Designing a minibinder for carbon monoxide dehydrogenase

The target is carbon monoxide dehydrogenase from Actinomycetota, possibly a single domain of it: MEISTRFTILLPADEAYRFLLDLEQVAPCVPGGELGPAAADGTYPANVTVRLGPMRLGYSGSLWISEQDDSSRSAVLRAKANETGAQGSLEAAMTMKVTPNGEGSRVDVHTELSLAGRAAKLGRGIVDDVARRLVAEMAACLEQRLGDQGSGREAQAAAAPQISGIKLLLHVVAERLGRIGRKGDR

The starting binder is: SDFDEDLIFRDPEDVENYIRLYLEEGMREEARAIAEKYRRAAERSGDPRLAELYRIAMEVINQ

Modelled complex:
Amino acid sequence: MEISTRFTILLPADEAYRFLLDLEQVAPCVPGGELGPAAADGTYPANVTVRLGPMRLGYSGSLWISEQDDSSRSAVLRAKANETGAQGSLEAAMTMKVTPNGEGSRVDVHTELSLAGRAAKLGRGIVDDVARRLVAEMAACLEQRLGDQGSGREAQAAAAPQISGIKLLLHVVAERLGRIGRKGDR
Amino acid sequence: SDFDEDLIFRDPEDVENYIRLYLEEGMREEARAIAEKYRRAAERSGDPRLAELYRIAMEVINQ
């Protein structure tokens, strides 16, 4: 199945592109995701757990950059994983393209996703909604990390859009640790 | 951050698939709890489409 997602990042396009390909910096912002050390062949051991109501969908496998075109700021990330504790699998090809957008960048991600097992029964609408929320949470987290690396006040991710309403309530990482500008989270 | 607290599917087919998956996994009480999220959301919003999704979920649960 094909999924299209989009987010913005407040970096110039060349910087955003290089930043997003630094998988070790991005991985902490993927909800439920973990990234192991790169293997000699450039693949990363990777895990992700997605909670869907009382059901947990855990995947363990590999993630790697299969294609990269710096001149067009595009890359293909591939994932291949098996469901932990169940009989399922996931294969993904995620084509990323970064273009200028005002003072920042727009990131378009086109994902070709193959699911087997119980997650395949959820249907396209559910998988699409989960993917959009994961990307939105990741984007908000990245904006906050970029702001934290700059000066504290310039750090407010002015607009990790729909995520600000949800994720300031339940933000995975920095808000709970930093106490910076206590924006309604716990 | 927990996705499931804010996650309400609005397509009737998606709601059916979501509930059926829980029933196939033997999670009937959890399926009822999910259906109750739709009931409570309908009461808060007054949106008849959410009330219909609750009825659809309960219809699947009670089959």

Every structure and outcome here is a model's prediction, and none has been tested by experiment.

Round 1. Were the binder to carry F9L, in its N-terminal loop, how would it fare against the starting design? Result: likely on par. Neither version settles into a convincing position on the target, so there are no reliable contacts to compare. The starting design remains the running best.

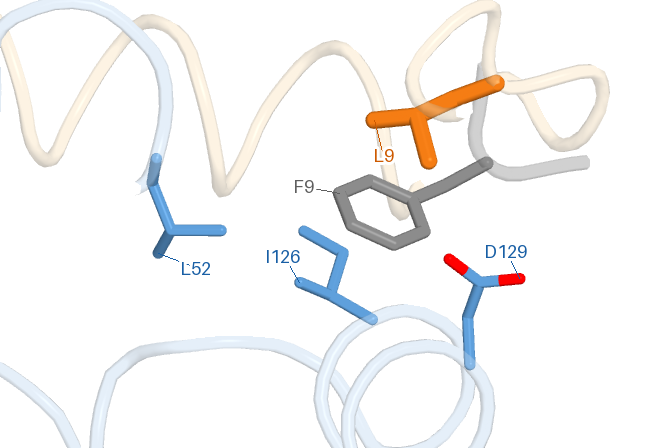
F9L near the target's Leu52, Ile126 and Asp129, with the old side chain gray, the new one orange and target residues blue. Throughout, dashed lines are the polar contacts of just the one model drawn; a bond that most other predictions lack is treated as absent in the text.

Round 2. After F3T, D4E and F9E in the same loop, does the binder hold the target more or less avidly? Result: neither, by prediction. Trading two aromatic rings for polar groups and lengthening an acid still leaves it without a clear docking site, and the mutations are dropped.

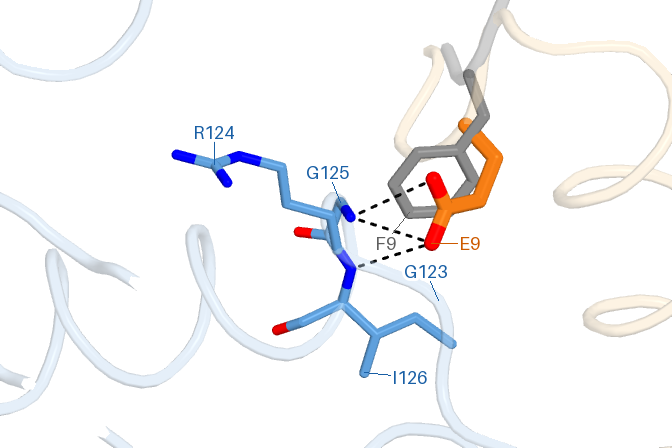
F9E beside target residues Gly123 to Ile126.

Round 3. What would you expect F3W, D4E and E5I to do to binding? Result: probably strengthen it greatly. A well-defined complex now appears. The binder's Trp3 lies against the target's Pro31, Val50, Val130, Arg133 and Leu134 and hydrogen-bonds to Glu137. Ile5 meets the target's Leu52, Val130 and Arg133, while Glu4 rests on Arg51.

Both Trp3 and Ile5 also form backbone hydrogen bonds with Arg51, on a target strand. The loop seems to pair with that strand while tucking hydrophobic side chains between it and a helix, though no mutation can be credited alone. This becomes the running best.

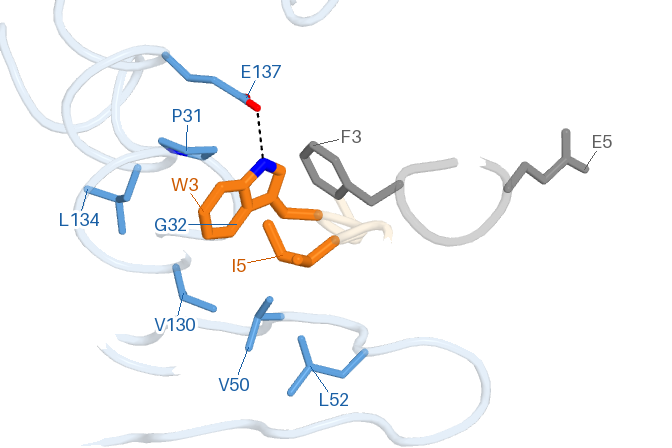
F3W and E5I among the target's Pro31, Val50, Leu52, Val130, Leu134 and Glu137.

Round 4. Is the binder worse after the loop mutation D6N? Result: yes, it is predicted to bind worse. The backbone of its Asp6 hydrogen-bonds to the target's Arg133, whereas Asn6 hardly reaches that residue, and the binder's Leu7 loses the target's Leu52. The negative charge may help hold the loop near the arginine. Asp6 stays.

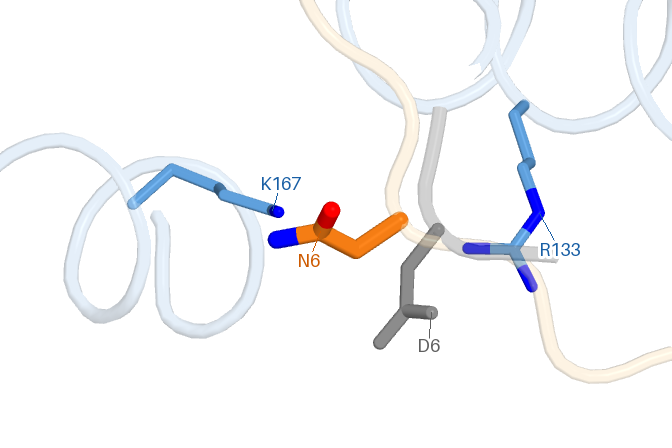
D6N with the target's Arg133 and Lys167.

Round 5. True or false: L21I, in the first helix, weakens binding. Result: true, and sharply so in the model. The binder's Leu21 nestles among the target's Met55, Arg118, Lys121 and Leu122, but with Ile21 no dependable complex forms. Isoleucine branches closer to the backbone, which may suit both the helix and this patch poorly. Leu21 stays.

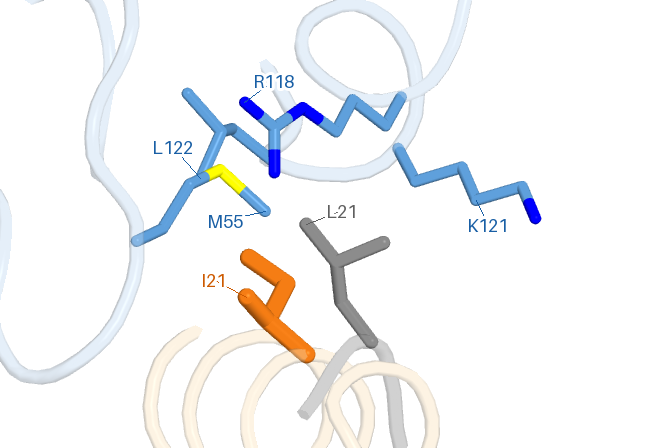
L21I amid the target's Met55, Arg118, Lys121 and Leu122.

Round 6. If D14N, E24D and E25D were made in that helix, would binding suffer? Result: yes, it is expected to suffer badly. The binder's Asp14 lies against the target's Gly125 and Ile126, while Glu24 and Glu25 form salt bridges with Lys121 and Arg118, respectively. With one acid neutralized and two shortened, docking becomes uncertain. The cause cannot be singled out, and all three are discarded.

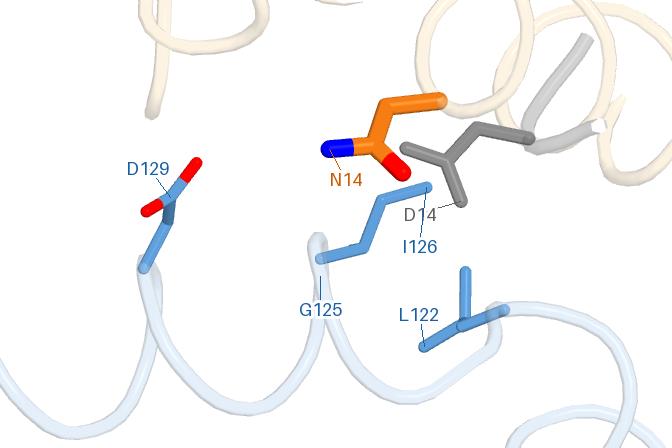
D14N near the target's Leu122, Gly125, Ile126 and Asp129.

Round 7. Were the binder to carry R10D in the loop and L21F in the helix, how would it fare? Result: likely worse than the running best. Its Arg10 pairs with the target's Asp129, albeit near the like-charged Arg133, whereas Asp10 finds no lasting partner. Phe21 gains the target's Leu57 but loses Lys121, and the binder shifts, pulling its Asn17 off the target's Leu122. The lost bridge or the bulkier ring could be responsible, and neither mutation is kept.

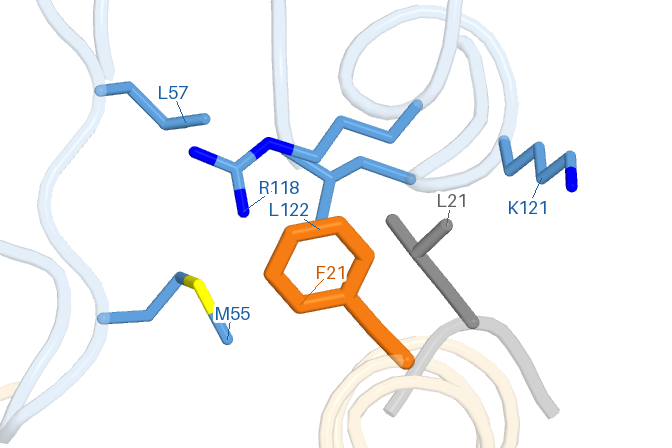
L21F with the target's Met55, Leu57, Arg118, Lys121 and Leu122.

Round 8. After Y22K and E24Q in the first helix, is binding more or less avid? Result: far less avid, the model suggests. The binder's Tyr22 covers the target's Pro54 and Met55 and hydrogen-bonds to the backbone of Leu52, roles a flexible lysine is unlikely to fill. Gln24 also lacks the charge to pair with the target's Lys121. The variant has no trustworthy placement and is set aside.

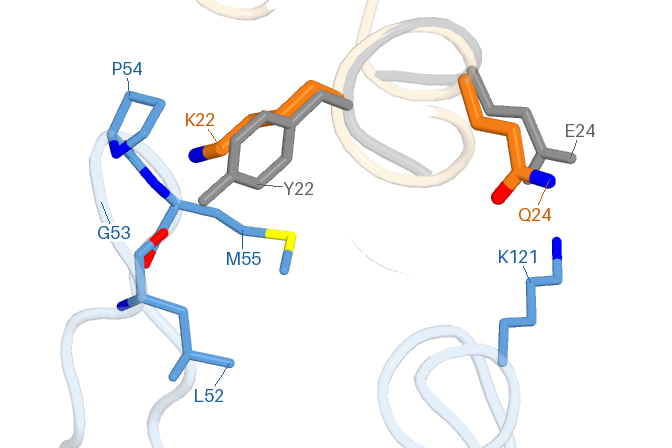
Y22K and E24Q by the target's Leu52, Pro54, Met55 and Lys121.

Round 9. What would you expect from E4T in the loop with E25A in the helix? Result: probably much weaker binding. The binder's Thr4 still rests on the target's Arg51, but Ala25 gives up the salt bridge to Arg118 and touches Pro54 instead. The binder shifts, and its Leu21 leaves the target's Met55. Glu25 may help register the helix, although it is not changed alone. The pair is dropped.

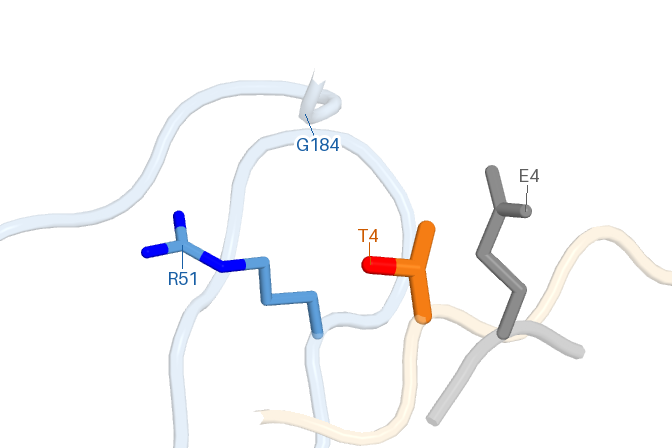
E4T with the target's Arg51 and Gly184.

Round 10. Is the binder worse after D14H and E25Q in the first helix? Result: yes, far worse by prediction. One acid facing the target's Gly125 and Ile126 becomes a ring, and the other loses the charge that pairs with Arg118. Docking is again uncertain. This reinforces the case for Asp14 or Glu25 without separating them, and both stay.

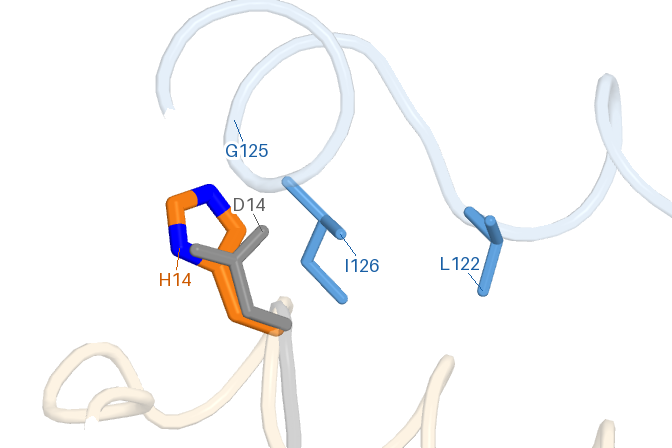
D14H near the target's Leu122, Gly125 and Ile126.

Round 11. True or false: D2E in the loop with Y18L in the helix weakens binding. Result: false, the computed binding is stronger. The binder's Asp2 pairs only with the target's Arg56, while the longer Glu2 bridges both Arg51 and Arg56 and lies against Thr49. Leu18 only grazes the target's Leu122 and Ile126, where Tyr18 sat against Ile126.

The binder's Trp3 and Ile8 gain backbone hydrogen bonds to the target's Thr49 and Arg133, respectively, though Asn17 loses its hold on Leu122. A better-secured loop is a plausible explanation, but either mutation may contribute. This becomes the running best.

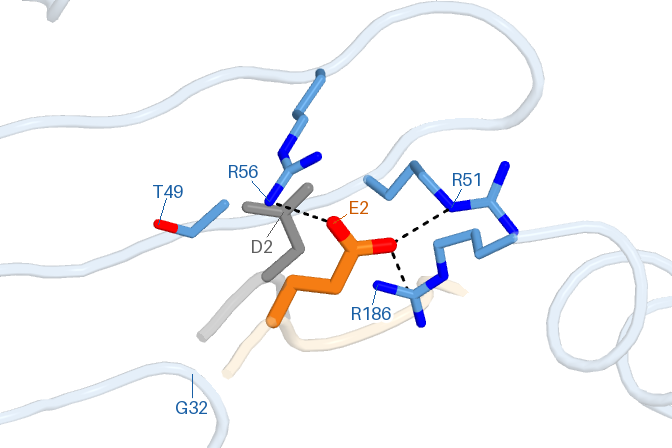
D2E with the target's Thr49, Arg51 and Arg56.

Round 12. If E24S were made in the first helix, would binding suffer? Result: no, it is predicted to hold steady. The binder's Ser24 loses the salt bridge to the target's Lys121, while Leu18 picks up Leu52. That bridge seems dispensable, which points toward the other mutations in rounds 6 and 8. With no gain, Glu24 stays.

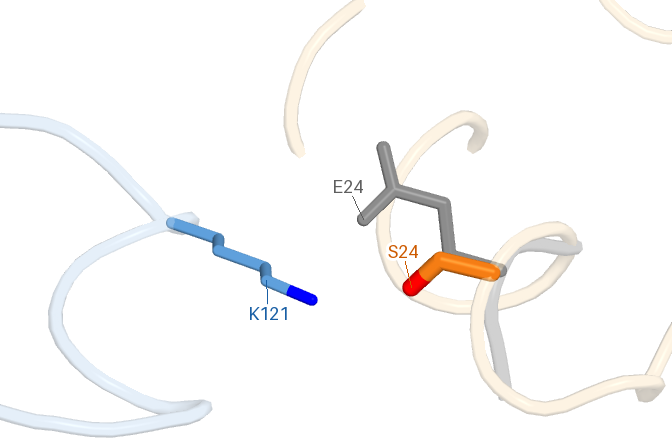
E24S beside the target's Lys121.

Round 13. Were the binder to carry E4Y and, in the loop after the first helix, M27F, how would it fare? Result: likely on par with the running best. Its Tyr4 still leans on the target's Arg51 but loses the salt bridge Glu4 now makes there. Phe27 keeps the target's Pro54 and adds Met55, which the binder's Tyr22 relinquishes. Gains and losses may cancel, and neither mutation is adopted.

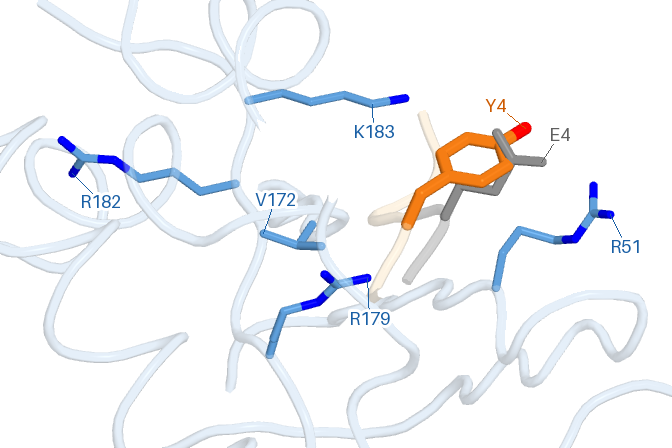
E4Y with target residues including Arg51, Arg179 and Arg182.

Round 14. After L7I in the N-terminal loop, is binding more or less avid? Result: more avid, according to the model. The binder's Ile7 keeps Leu7's contact with the target's Leu52 and adds Gly53, and Phe9 now reaches Leu52 too. Branching near the backbone favors extended chains, so isoleucine may steady the loop along the strand. This becomes the running best.

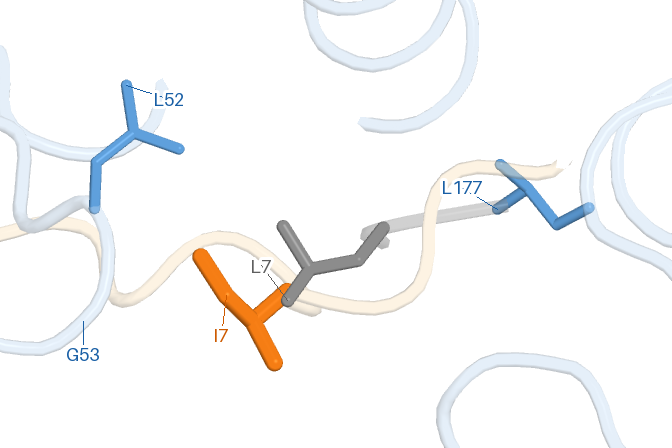
L7I with the target's Leu52, Gly53 and Leu177.

Round 15. What would you expect from E2L and I7L in the loop, plus E30K in the second helix? Result: probably a steep drop in binding. Leu2 cannot form salt bridges with the target's Arg51 and Arg56, Leu7 undoes the previous gain, and Lys30 reverses a charge beside the target's Pro54. No reliable complex remains. The blame may be shared, and all three are rejected.

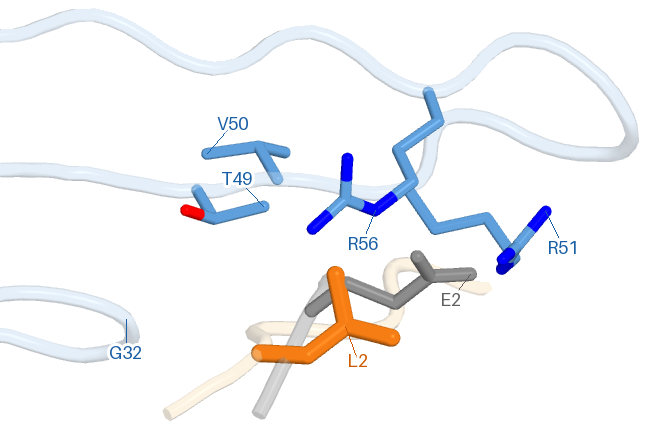
E2L near the target's Thr49, Arg51 and Arg56.

Round 16. Is the binder worse after the loop mutation I8M? Result: yes, it is predicted to bind far worse. Its Ile8 engages the target's Arg133 only through the backbone, yet with Met8 both that hydrogen bond and Asp6's vanish. The binder's Phe9 also leaves the target's Leu52 and Ile126, and Arg10 regaining Asp129 does not compensate. Ile8 presumably shapes the loop for its neighbors, and it stays.

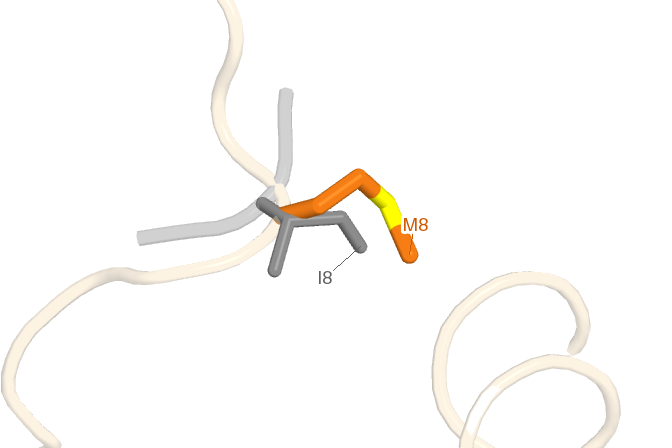
I8M, with no target residue close enough to be drawn.

Round 17. True or false: R10F in the loop with L18Q in the helix weakens binding. Result: true, and the predicted loss is large. Neither Arg10 nor Phe10 holds a steady contact here. The binder's Leu18 now sits against the target's Leu52 and Ile126, whereas Gln18 merely brushes Ile126. A polar amide probably suits this greasy patch poorly, though Phe10 may also matter. Both are dropped.

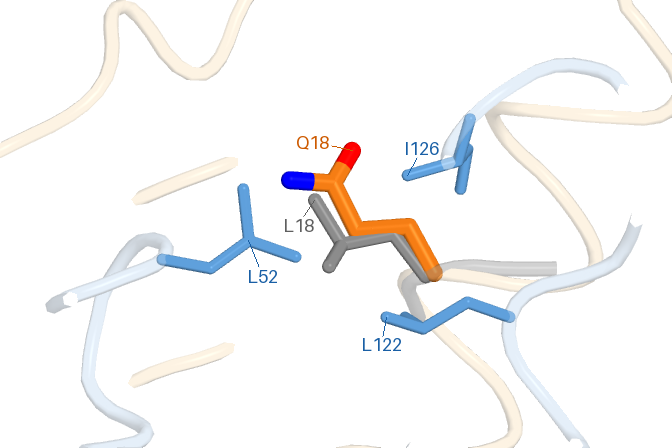
L18Q with the target's Leu52, Leu122 and Ile126.

Round 18. If R10A in the loop and D14L in the helix were made, would binding suffer? Result: yes, severely in the model. The binder's Ala10 picks up the target's Ile180. Leu14 still touches the target's Gly125 and Ile126 but cannot make Asp14's hydrogen bond to the Ile126 backbone, and Phe9 slips off Leu52. That polar link may be important, although it is not tested alone. Neither mutation is kept.

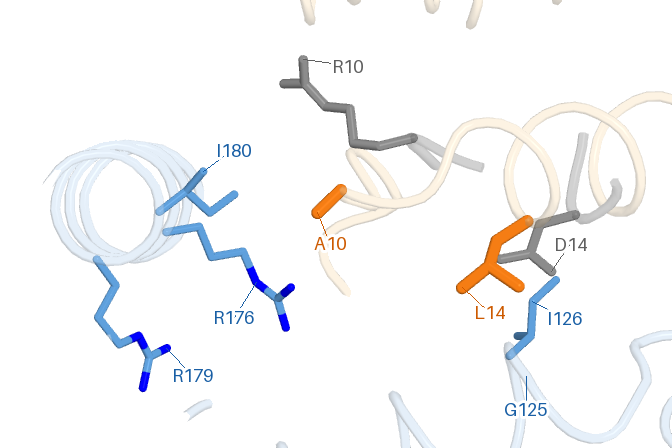
D14L and R10A with target residues including Gly125, Ile126 and Ile180.

The best design overall comes from round 14. It carries D2E, F3W, D4E, E5I, L7I and Y18L, and is predicted to bind far better than the start: SEWEIDIIFRDPEDVENLIRLYLEEGMREEARAIAEKYRRAAERSGDPRLAELYRIAMEVINQ

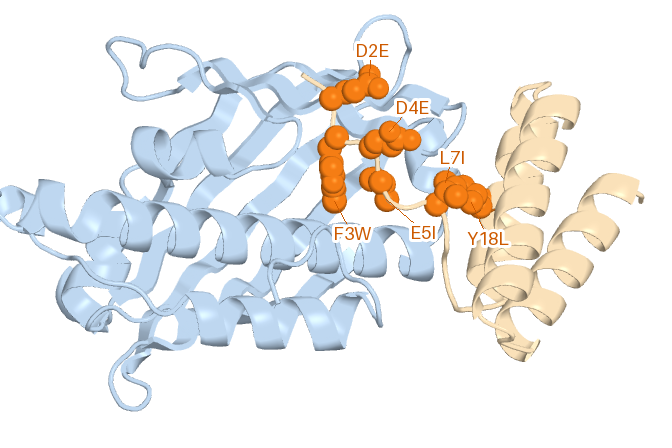
The final complex, with the target pale blue, the binder pale orange and side chains that differ from the start as orange spheres.

The predictions favor a binder whose N-terminal loop pairs its backbone with the target's strand at Thr49 and Arg51. Along that loop, they favor a large aromatic, Trp3, between the strand and the target's helix, and branched hydrophobics, Ile5 and Ile7, against the target's Leu52. Ile8 appears to support the loop's shape, and the acids Glu2 and Asp6 suit the target's arginines.

On the binder's first helix, the favored arrangement sets Leu18, Leu21 and Tyr22 against the hydrophobic surface formed by the target's Leu52, Pro54, Met55, Leu122 and Ile126. Asp14 bonds to the target's Ile126 backbone and Glu25 pairs with Arg118, while positions 4, 24 and 27 look more forgiving.

The clearest changes to avoid, each unfavorable alone in the model, are asparagine at binder position 6, methionine at 8 and isoleucine at 21. Combined mutations also argue, less directly, against replacing Glu2, Asp14 or Glu25, or putting glutamine at 18 or lysine at 22.